# Design review of a minibinder against MutT

The target was the bacterial protein MutT.

Target sequence: MDLRVAAYAVIVDDEGRVLLAHWNEGRRAAWTLPGGGLEPGEDPADAARREVLEETGFHVELGDLLGIHSRVIPARQRITPGADAPLHTLRILYRARITGGRLRNEVGGSTDRAGWFPVAEIADLQHVQLVDIGLEMAGL

Starting binder sequence: MTEEEIAAKPEWTPEDVVRLGQAVIKSGDLKLIEEYMRGARERGEKDYEKIFKAVYESVKAQQQ

In silico complex, binder last:
């Protein structure tokens, strides 16, 4: 079984906007929660903080663990070259708040920009289901 | 299946880990989370163990 463990953050500012990252590795670009896969030996909390910094430019403090989610990505939908099996994902989602840094777009990575979006506007974005799952977990 | 029946399975799926993890997040039962960490380790599932460790740390922090 191909398994990927990933950690994500739901970050909401005082104006009710959610921080998203624009994923652009597949054939279709989409907005997602900042986060990504664990590196070897990395704990989920560290992965969430690292990925938020890489993708958005912000340092965060993690709050509550919001929940855990699983999804199967069929082999034909995987972006990994030569993938011949489904990818099972385990996703851990944290609430988080910004403690420093500034908004910056990632260069040379899986995402190409970051931005703040009012929750009500997210339905009008091209976005992945993970965003909807994270907002629901966070009560938004 | 009940969480007890799921936890007793010889092998766990990612969906089993979600079911067990969600239940202990809700209950806050630190001892049961430790049992699930041990159960994941015994099954050779290092990634599942990391998940339950993260759950343990989060639930413990909320209780302090």
């Amino acid at each position: 079984m191909d398994l990927r463990v990933a950690a994500y953050a739901v970050i909401v500012d005082d104006e009710g906007r959610v921080l998203l990252a624009h994923w652009n590795e597949g054939r279709r670009a989409a907005w997602t929660l900042p986060g990504g896969g664990l590196e070897p030996g990395e704990d989920p909390a560290d992965a969430a903080r690292r990925e938020v910094l890489e993708e958005t430019g912000f340092h965060v403090e993690l709050g509550d663990l919001l929940g855990i989610h699983s999804r199967v990505i069929p082999a034909r939908q995987r972006i990994t070259p030569g993938a011949d099996a489904p990818l099972h994902t385990l996703r851990i989602l944290y609430r988080a708040r910004i403690t420093g840094g500034r908004l910056r777009n990632e260069v040379g990575g899986s995402t190409d920009r970051a931005g703040w979006f009012p929750v009500a506007e997210i339905a009008d974005l091209q976005h992945v289901q993970l965003v909807d799952i994270g907002l629901e977990m966070a009560g938004l | 299946m009940t969480e007890e029946e799921i936890a007793a399975k010889p092998e766990w799926t990612p969906e089993d880990v979600v079911r067990l993890g969600q239940a202990v997040i809700k209950s806050g039962d630190l001892k049961l989370i430790e049992e699930y960490m041990r159960g994941a380790r015994e099954r050779g599932e290092k990634d599942y163990e990391k998940i339950f460790k993260a759950v343990y740390e989060s639930v413990k922090a909320q209780q302090q």

All structures and binding outcomes described here were predicted by computation, not measured.

## Variant 1

E15Q+I51M+A54G was made on the starting design, the first template. Binder I51 had packed against target V5, I68, L90 and I92, A54 had rested on target P44, and E15 had grazed target S70 and V72.

The variant ranked far worse. M51 kept only target I68 and I92, and G54 scarcely reached target P44. Binder V55 gained contact with target L65, while binder S58 lost its hydrogen bond to that residue's backbone. Glycine may have loosened helix 4, and flexible methionine may have fitted less well than a branched side chain.

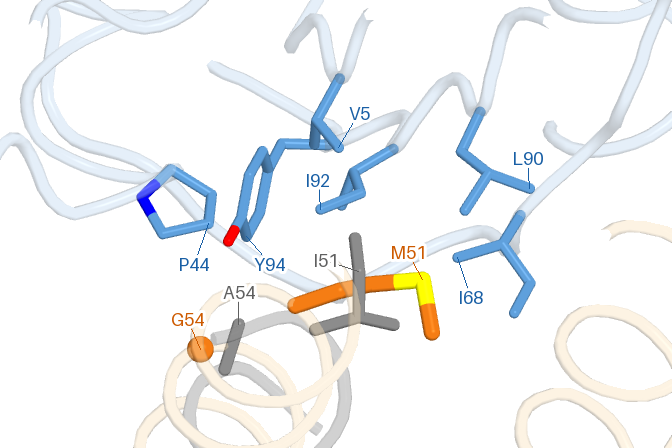
I51M+A54G near target V5, P44, I68 and I92, with old side chains gray, new ones orange and target residues blue. Here and below, any dashes link polar atoms that lie close in one sampled model; the text follows the consensus of the predictions, so the two can differ.

## Variant 2

In P14S+I33A+D47Q+K50Q, only binder I33 had lacked a steady partner. P14 had nestled against target M1, H88 and L90, D47 had touched target V5, and K50 had formed a salt bridge with target D43.

Computed binding went down sharply. S14 hydrogen-bonded to target H88 and kept L90 but lost M1. Q47 touched target L3 and V5, and Q50 bonded to the backbone of target E42. The new hydrogen bonds apparently did not make up for the proline's packing and the charge pair.

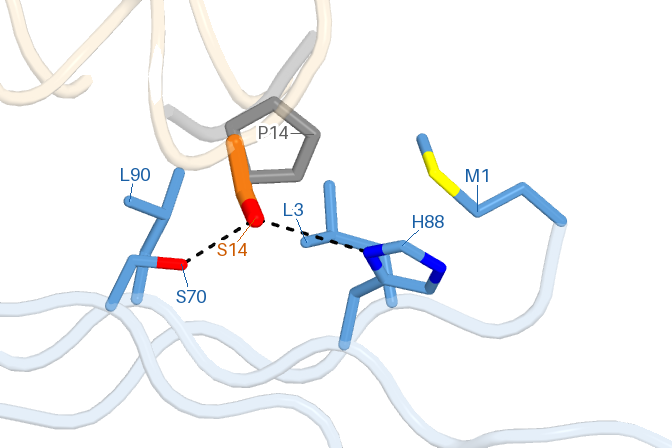
P14S beside target M1, H88 and L90.

## Variant 3

G21L+K50S enlarged a binder glycine that had skimmed target I68 and shortened the lysine paired with target D43. It ranked far worse, and the binder could not be placed reliably. Leucine may have crowded a tight gap while serine gave up a favorable charge.

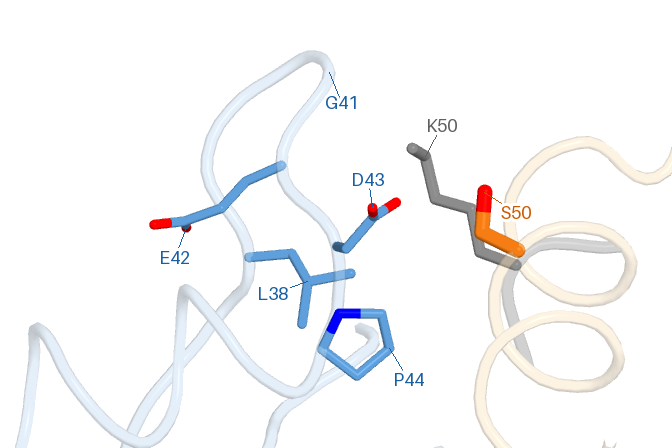
K50S laid onto the template's pose, near target E42, D43 and P44.

## Variant 4

V24S+L32A replaced two hydrophobic binder residues that had no lasting contact with the target. The variant ranked better and became the template. Neither new residue engaged the target, although binder Q22 gained packing against target G67. The contacts did not readily explain the gain; a subtle adjustment of the binder's helices was one possibility.

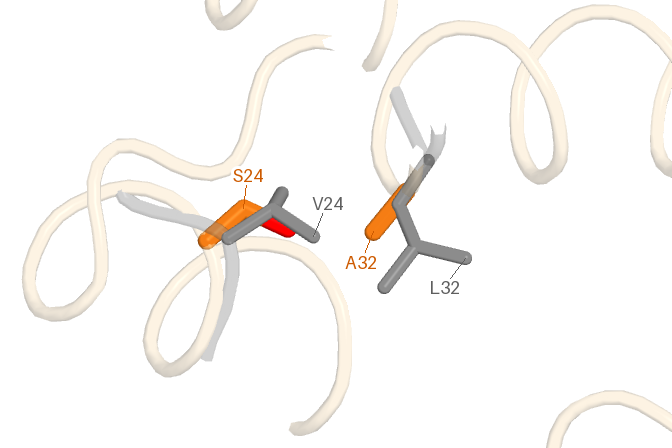
V24S+L32A, with no target residue close enough to be drawn.

## Variant 5

P14S+V18I+D47S+S58R altered both contacting helices. Binder P14 had met target M1, H88 and L90, V18 had lain along target I68, H69 and S70, and D47 had touched target V5. Binder S58 had packed against target L65 and hydrogen-bonded to its backbone.

The combination was predicted to weaken binding greatly. No dependable complex emerged, so the cause remained uncertain, though long arginine seemed unlikely to reproduce serine's close backbone bond.

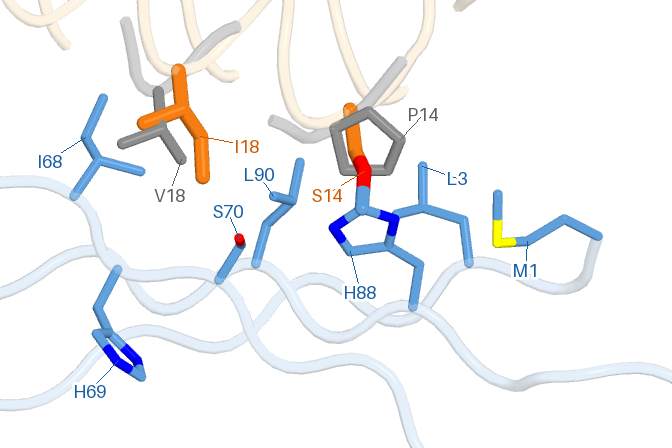
V18I+P14S near target I68, H69, S70 and H88.

## Variant 6

P14L+E15D exchanged the binder proline beside target M1, H88 and L90, along with a glutamate at the fringe of the interface. Computed binding fell steeply, leaving no trustworthy placement. Since E15 had made so little contact, losing the compact, rigid proline was the likelier cause.

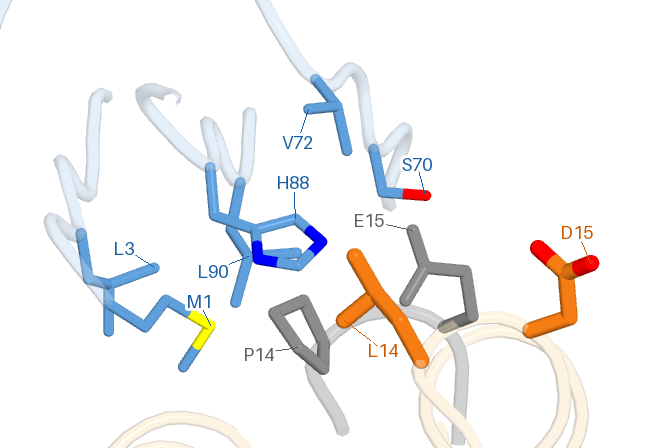
P14L+E15D near target M1, V72, H88 and L90.

## Variant 7

Before V17Y+D47Q+S58M, binder V17 had brushed target L90, D47 had contacted target V5, and S58 had bonded to the backbone of target L65. This variant ranked far below the template, and its binding geometry was uncertain. Tyrosine's bulk or the missing serine hydroxyl could each have contributed.

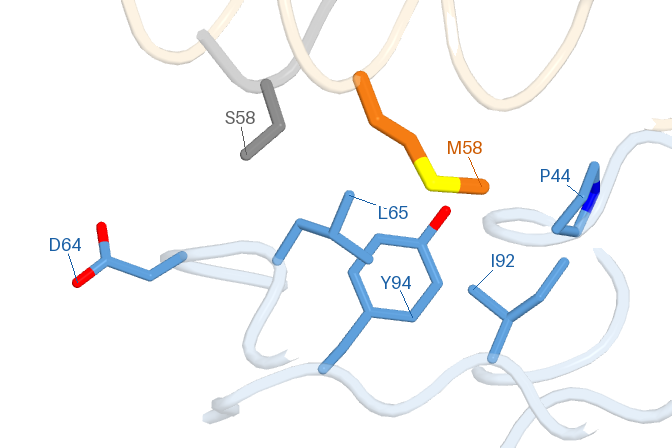
S58M beside target D64, L65 and Y94.

## Variant 8

V18Q+I25L+I51V changed three aliphatic binder residues. V18 had covered target I68, H69 and S70, I25 had touched target L65, and I51 had reached target V5, I68, L90 and I92.

Computed binding went up, and the variant became the template. Q18 kept valine's contacts and added a hydrogen bond to the backbone of target S70. L25 stayed on target L65, V51 retained target I68 and I92, and binder V17 settled against target L90. An amide suits exposed strand backbone and may have helped, but no replacement was tested alone.

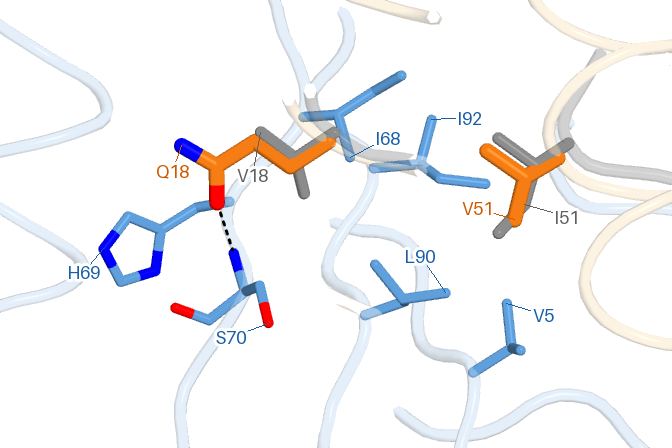
V18Q+I51V near target I68, S70 and I92.

## Variant 9

P14L+Y48M removed two binder rings: the proline against target M1, H88 and L90, and the tyrosine against target L3 and L90. The pair was predicted to weaken binding severely, and no reliable arrangement was found. Flexible side chains may have been poor substitutes for rigid ones around target L90.

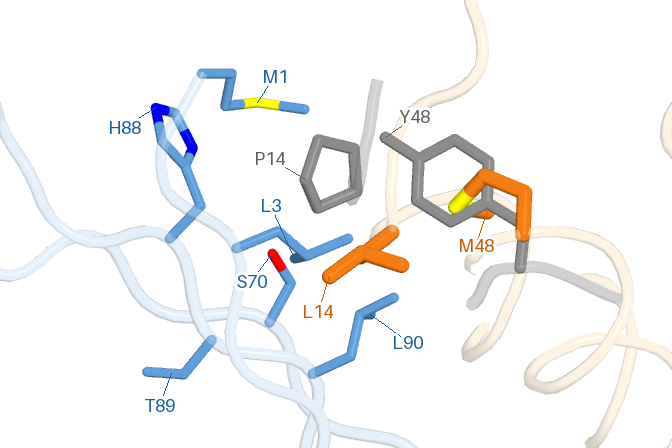
P14L+Y48M laid onto the template's pose, near target L3, H88 and L90.

## Variant 10

The next variant carried E15Q+L25N+Y48E+A54V. Binder E15 had grazed target S70, while L25 had packed against target L65, Y48 against target L3 and L90, and A54 against target P44.

It ranked far worse and yielded no credible complex. Asparagine and glutamate are costly to bury against leucines, which offered one explanation; crowding by valine offered another.

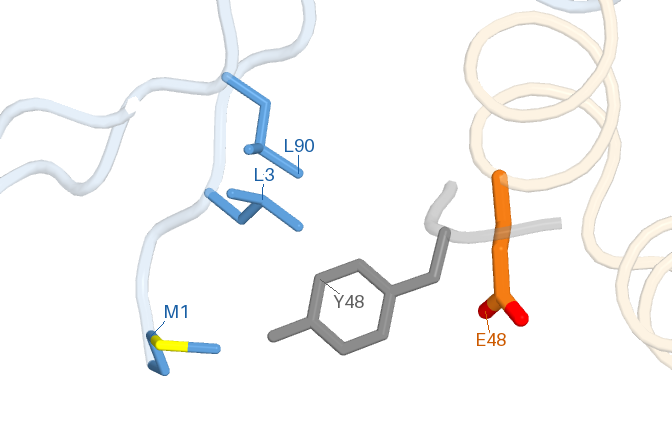
Y48E laid onto the template's pose, near target M1, L3 and L90.

## Variant 11

P14V+D47Q+K53L+S58I replaced the binder's K53, salt-bridged to target D43, and S58, bonded to target L65. P14 had contacted target M1, H88 and L90, and D47 target L3 and V5.

Computed binding dropped a long way, and the binder's position was unresolved. Leucine and isoleucine could not supply the former polar interactions, which plausibly compounded the loss of proline.

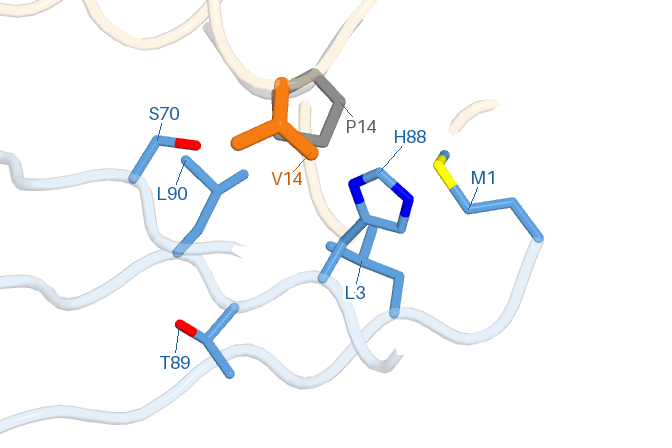
P14V laid onto the template's pose, near target M1, H88 and L90.

## Variant 12

Q18V+K50E reverted the binder glutamine bonded to target S70 and reversed the charge of K50, which in this template had only skimmed target L38, G41, E42 and P44.

The variant ranked worse. V18 kept the packing without the hydrogen bond, and E50 sat close to the likewise negative target D43. Packing also lapsed between binder V17 and target L90, and between binder Q62 and target D64. Charge repulsion was the most plausible cause, though the lost bond may have contributed.

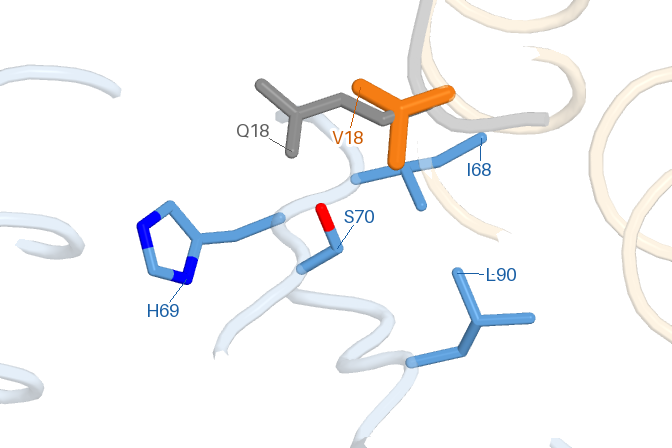
Q18V beside target I68, H69 and S70.

## Variant 13

Q18V+Q22N+D47I+V51I combined two reversions with two new replacements. Binder Q18 and Q22 had bonded to the backbones of target S70 and I68, respectively, with Q22 also touching target G67. D47 had met target L3 and V5, and V51 target I68 and I92.

The set was predicted to strengthen binding and became the template. V18 packed as before without the hydrogen bond, while N22 both bonded to and packed against target I68. I47 touched target V5, and I51 target V5 and I92. Binder L25 gained target G67, and K50 gained target E42 and D43. Binder K53 lost its salt bridge, V17 lost target L90, and Y48 lost target L3.

A nonpolar residue probably suited target V5 better than aspartate, and the shorter amide may have fitted the strand more snugly, but their effects were not separated.

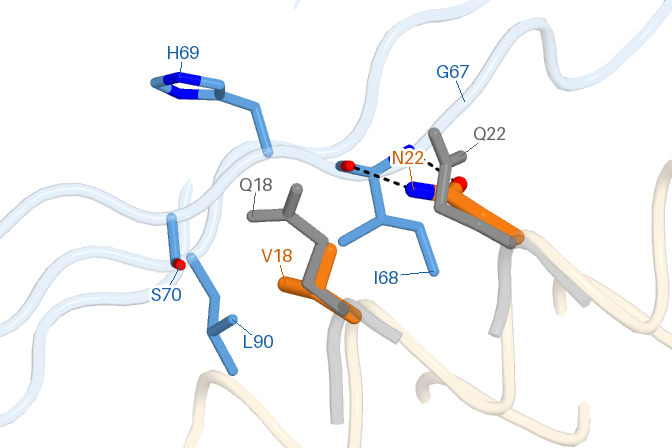
Q18V+Q22N along target G67, I68, H69 and S70.

## Variant 14

I47Y+I51V replaced two binder isoleucines that had shared target V5, with I51 also touching target I92. Computed binding was essentially unchanged, so the template stayed.

Y47 spread over target L3, V5 and L38, and V51 met target I68 and I92. Binder K53 regained its salt bridge, while K50 traded packing with target D43 and P44 for packing and a backbone bond at target G41. The gains and losses seemed to cancel.

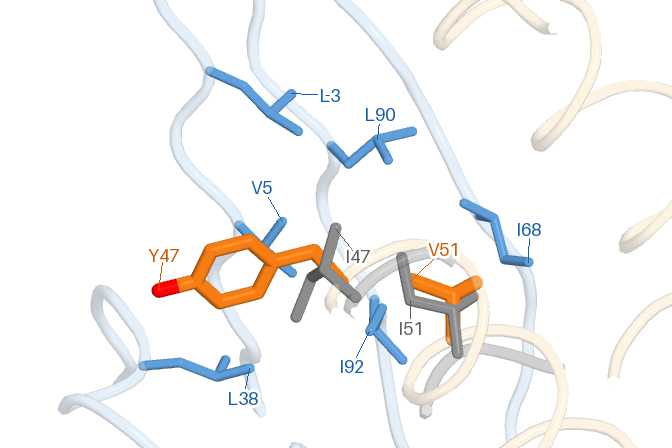
I47Y+I51V near target L3, V5, L38 and I92.

## Variant 15

Before N22Q+L25I+I47H+K50E, binder N22 had bonded to target I68, L25 had covered target L65 and G67, and I47 had touched target V5. K50 had lain along target E42, D43 and P44, forming a salt bridge with D43.

The variant ranked far worse. Q22 kept the backbone bond, I25 kept only target L65, and H47 touched target V5 and, like binder Y48, gained target L3. E50 merely grazed target P44. Placing an acid opposite the target's acidic loop was probably a major cost, consistent with variant 12.

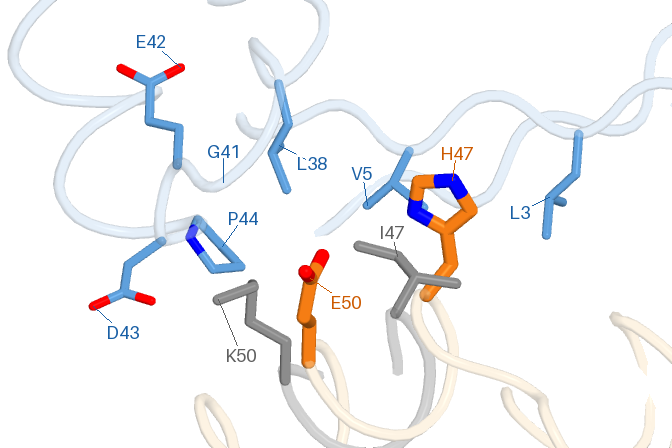
K50E+I47H near target V5, E42, D43 and P44.

## Variant 16

A54L+Q62M enlarged a binder alanine in light contact with target P44, L65 and Y94, and replaced the glutamine hydrogen-bonded to target D64. Computed binding went down greatly.

L54 packed against target P44, but M62 found no steady partner. Binder L25, I47 and K50 lost packing with target G67, V5 and E42, respectively. Leucine may have wedged the surfaces apart while methionine gave up a polar anchor.

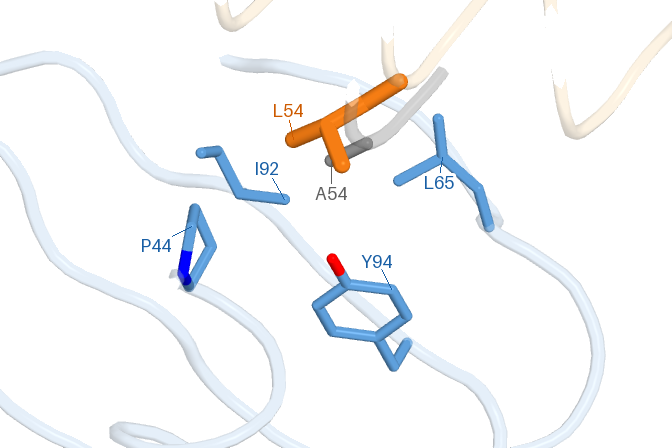
A54L among target P44, L65, I92 and Y94.

## Variant 17

P14F+V18L+S58R enlarged three binder residues. P14 had adjoined target M1, H88 and L90, V18 had lain along target I68 to S70, and S58 had bonded to target L65. The changes were predicted to weaken binding greatly, and no convincing placement remained. These close contacts may have had little room for added bulk.

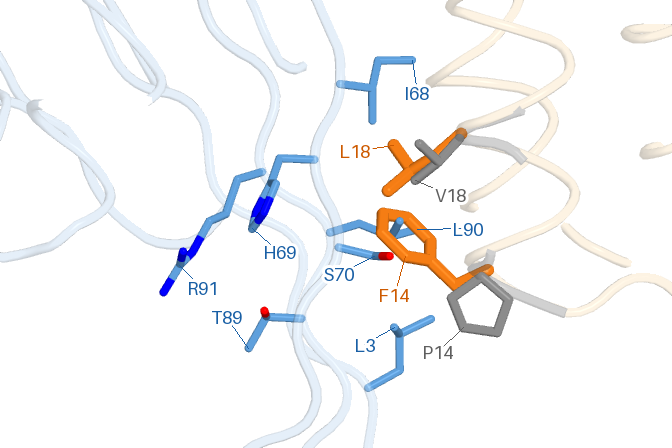
P14F+V18L laid onto the template's pose, near target I68, S70 and L90.

## The final design

Variant 13 was the best overall and ranked far better than the start. It carried Q22N+V24S+I25L+L32A+D47I, with binder positions 18 and 51 back at their original residues, and its interface was predicted with confidence.

Final binder sequence: MTEEEIAAKPEWTPEDVVRLGNASLKSGDLKAIEEYMRGARERGEKIYEKIFKAVYESVKAQQQ

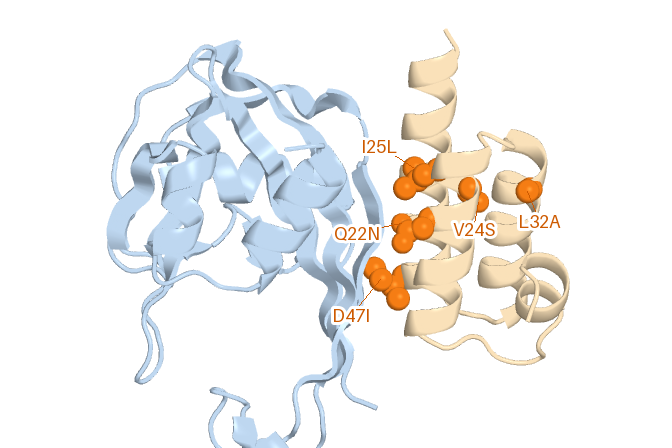
The final complex, with the target pale blue, the binder pale orange and side chains that differ from the start as orange spheres.

## What the target wanted

The predictions favored two helices laying nonpolar side chains across the target's strands, secured by polar contacts. On binder helix 2, that meant proline at 14 against target M1, H88 and L90, valine or glutamine at 18, an amide at 22 for the backbone of target I68, and an aliphatic residue at 25 against target L65.

On binder helix 4, they favored isoleucine or tyrosine at 47 over target V5, tyrosine at 48 on target L90, and isoleucine or valine at 51 on target I92, with a small alanine at 54. The polar anchors were lysine at 50 for target D43, serine at 58 for the backbone of target L65, and glutamine at 62 for target D64.

Because replacements always came in groups, these preferences remained inferences. The changes to avoid, judging by the predictions, were replacing binder P14, Y48 or S58, removing or reversing the positive charge at 50, and putting glycine or a larger side chain in place of A54.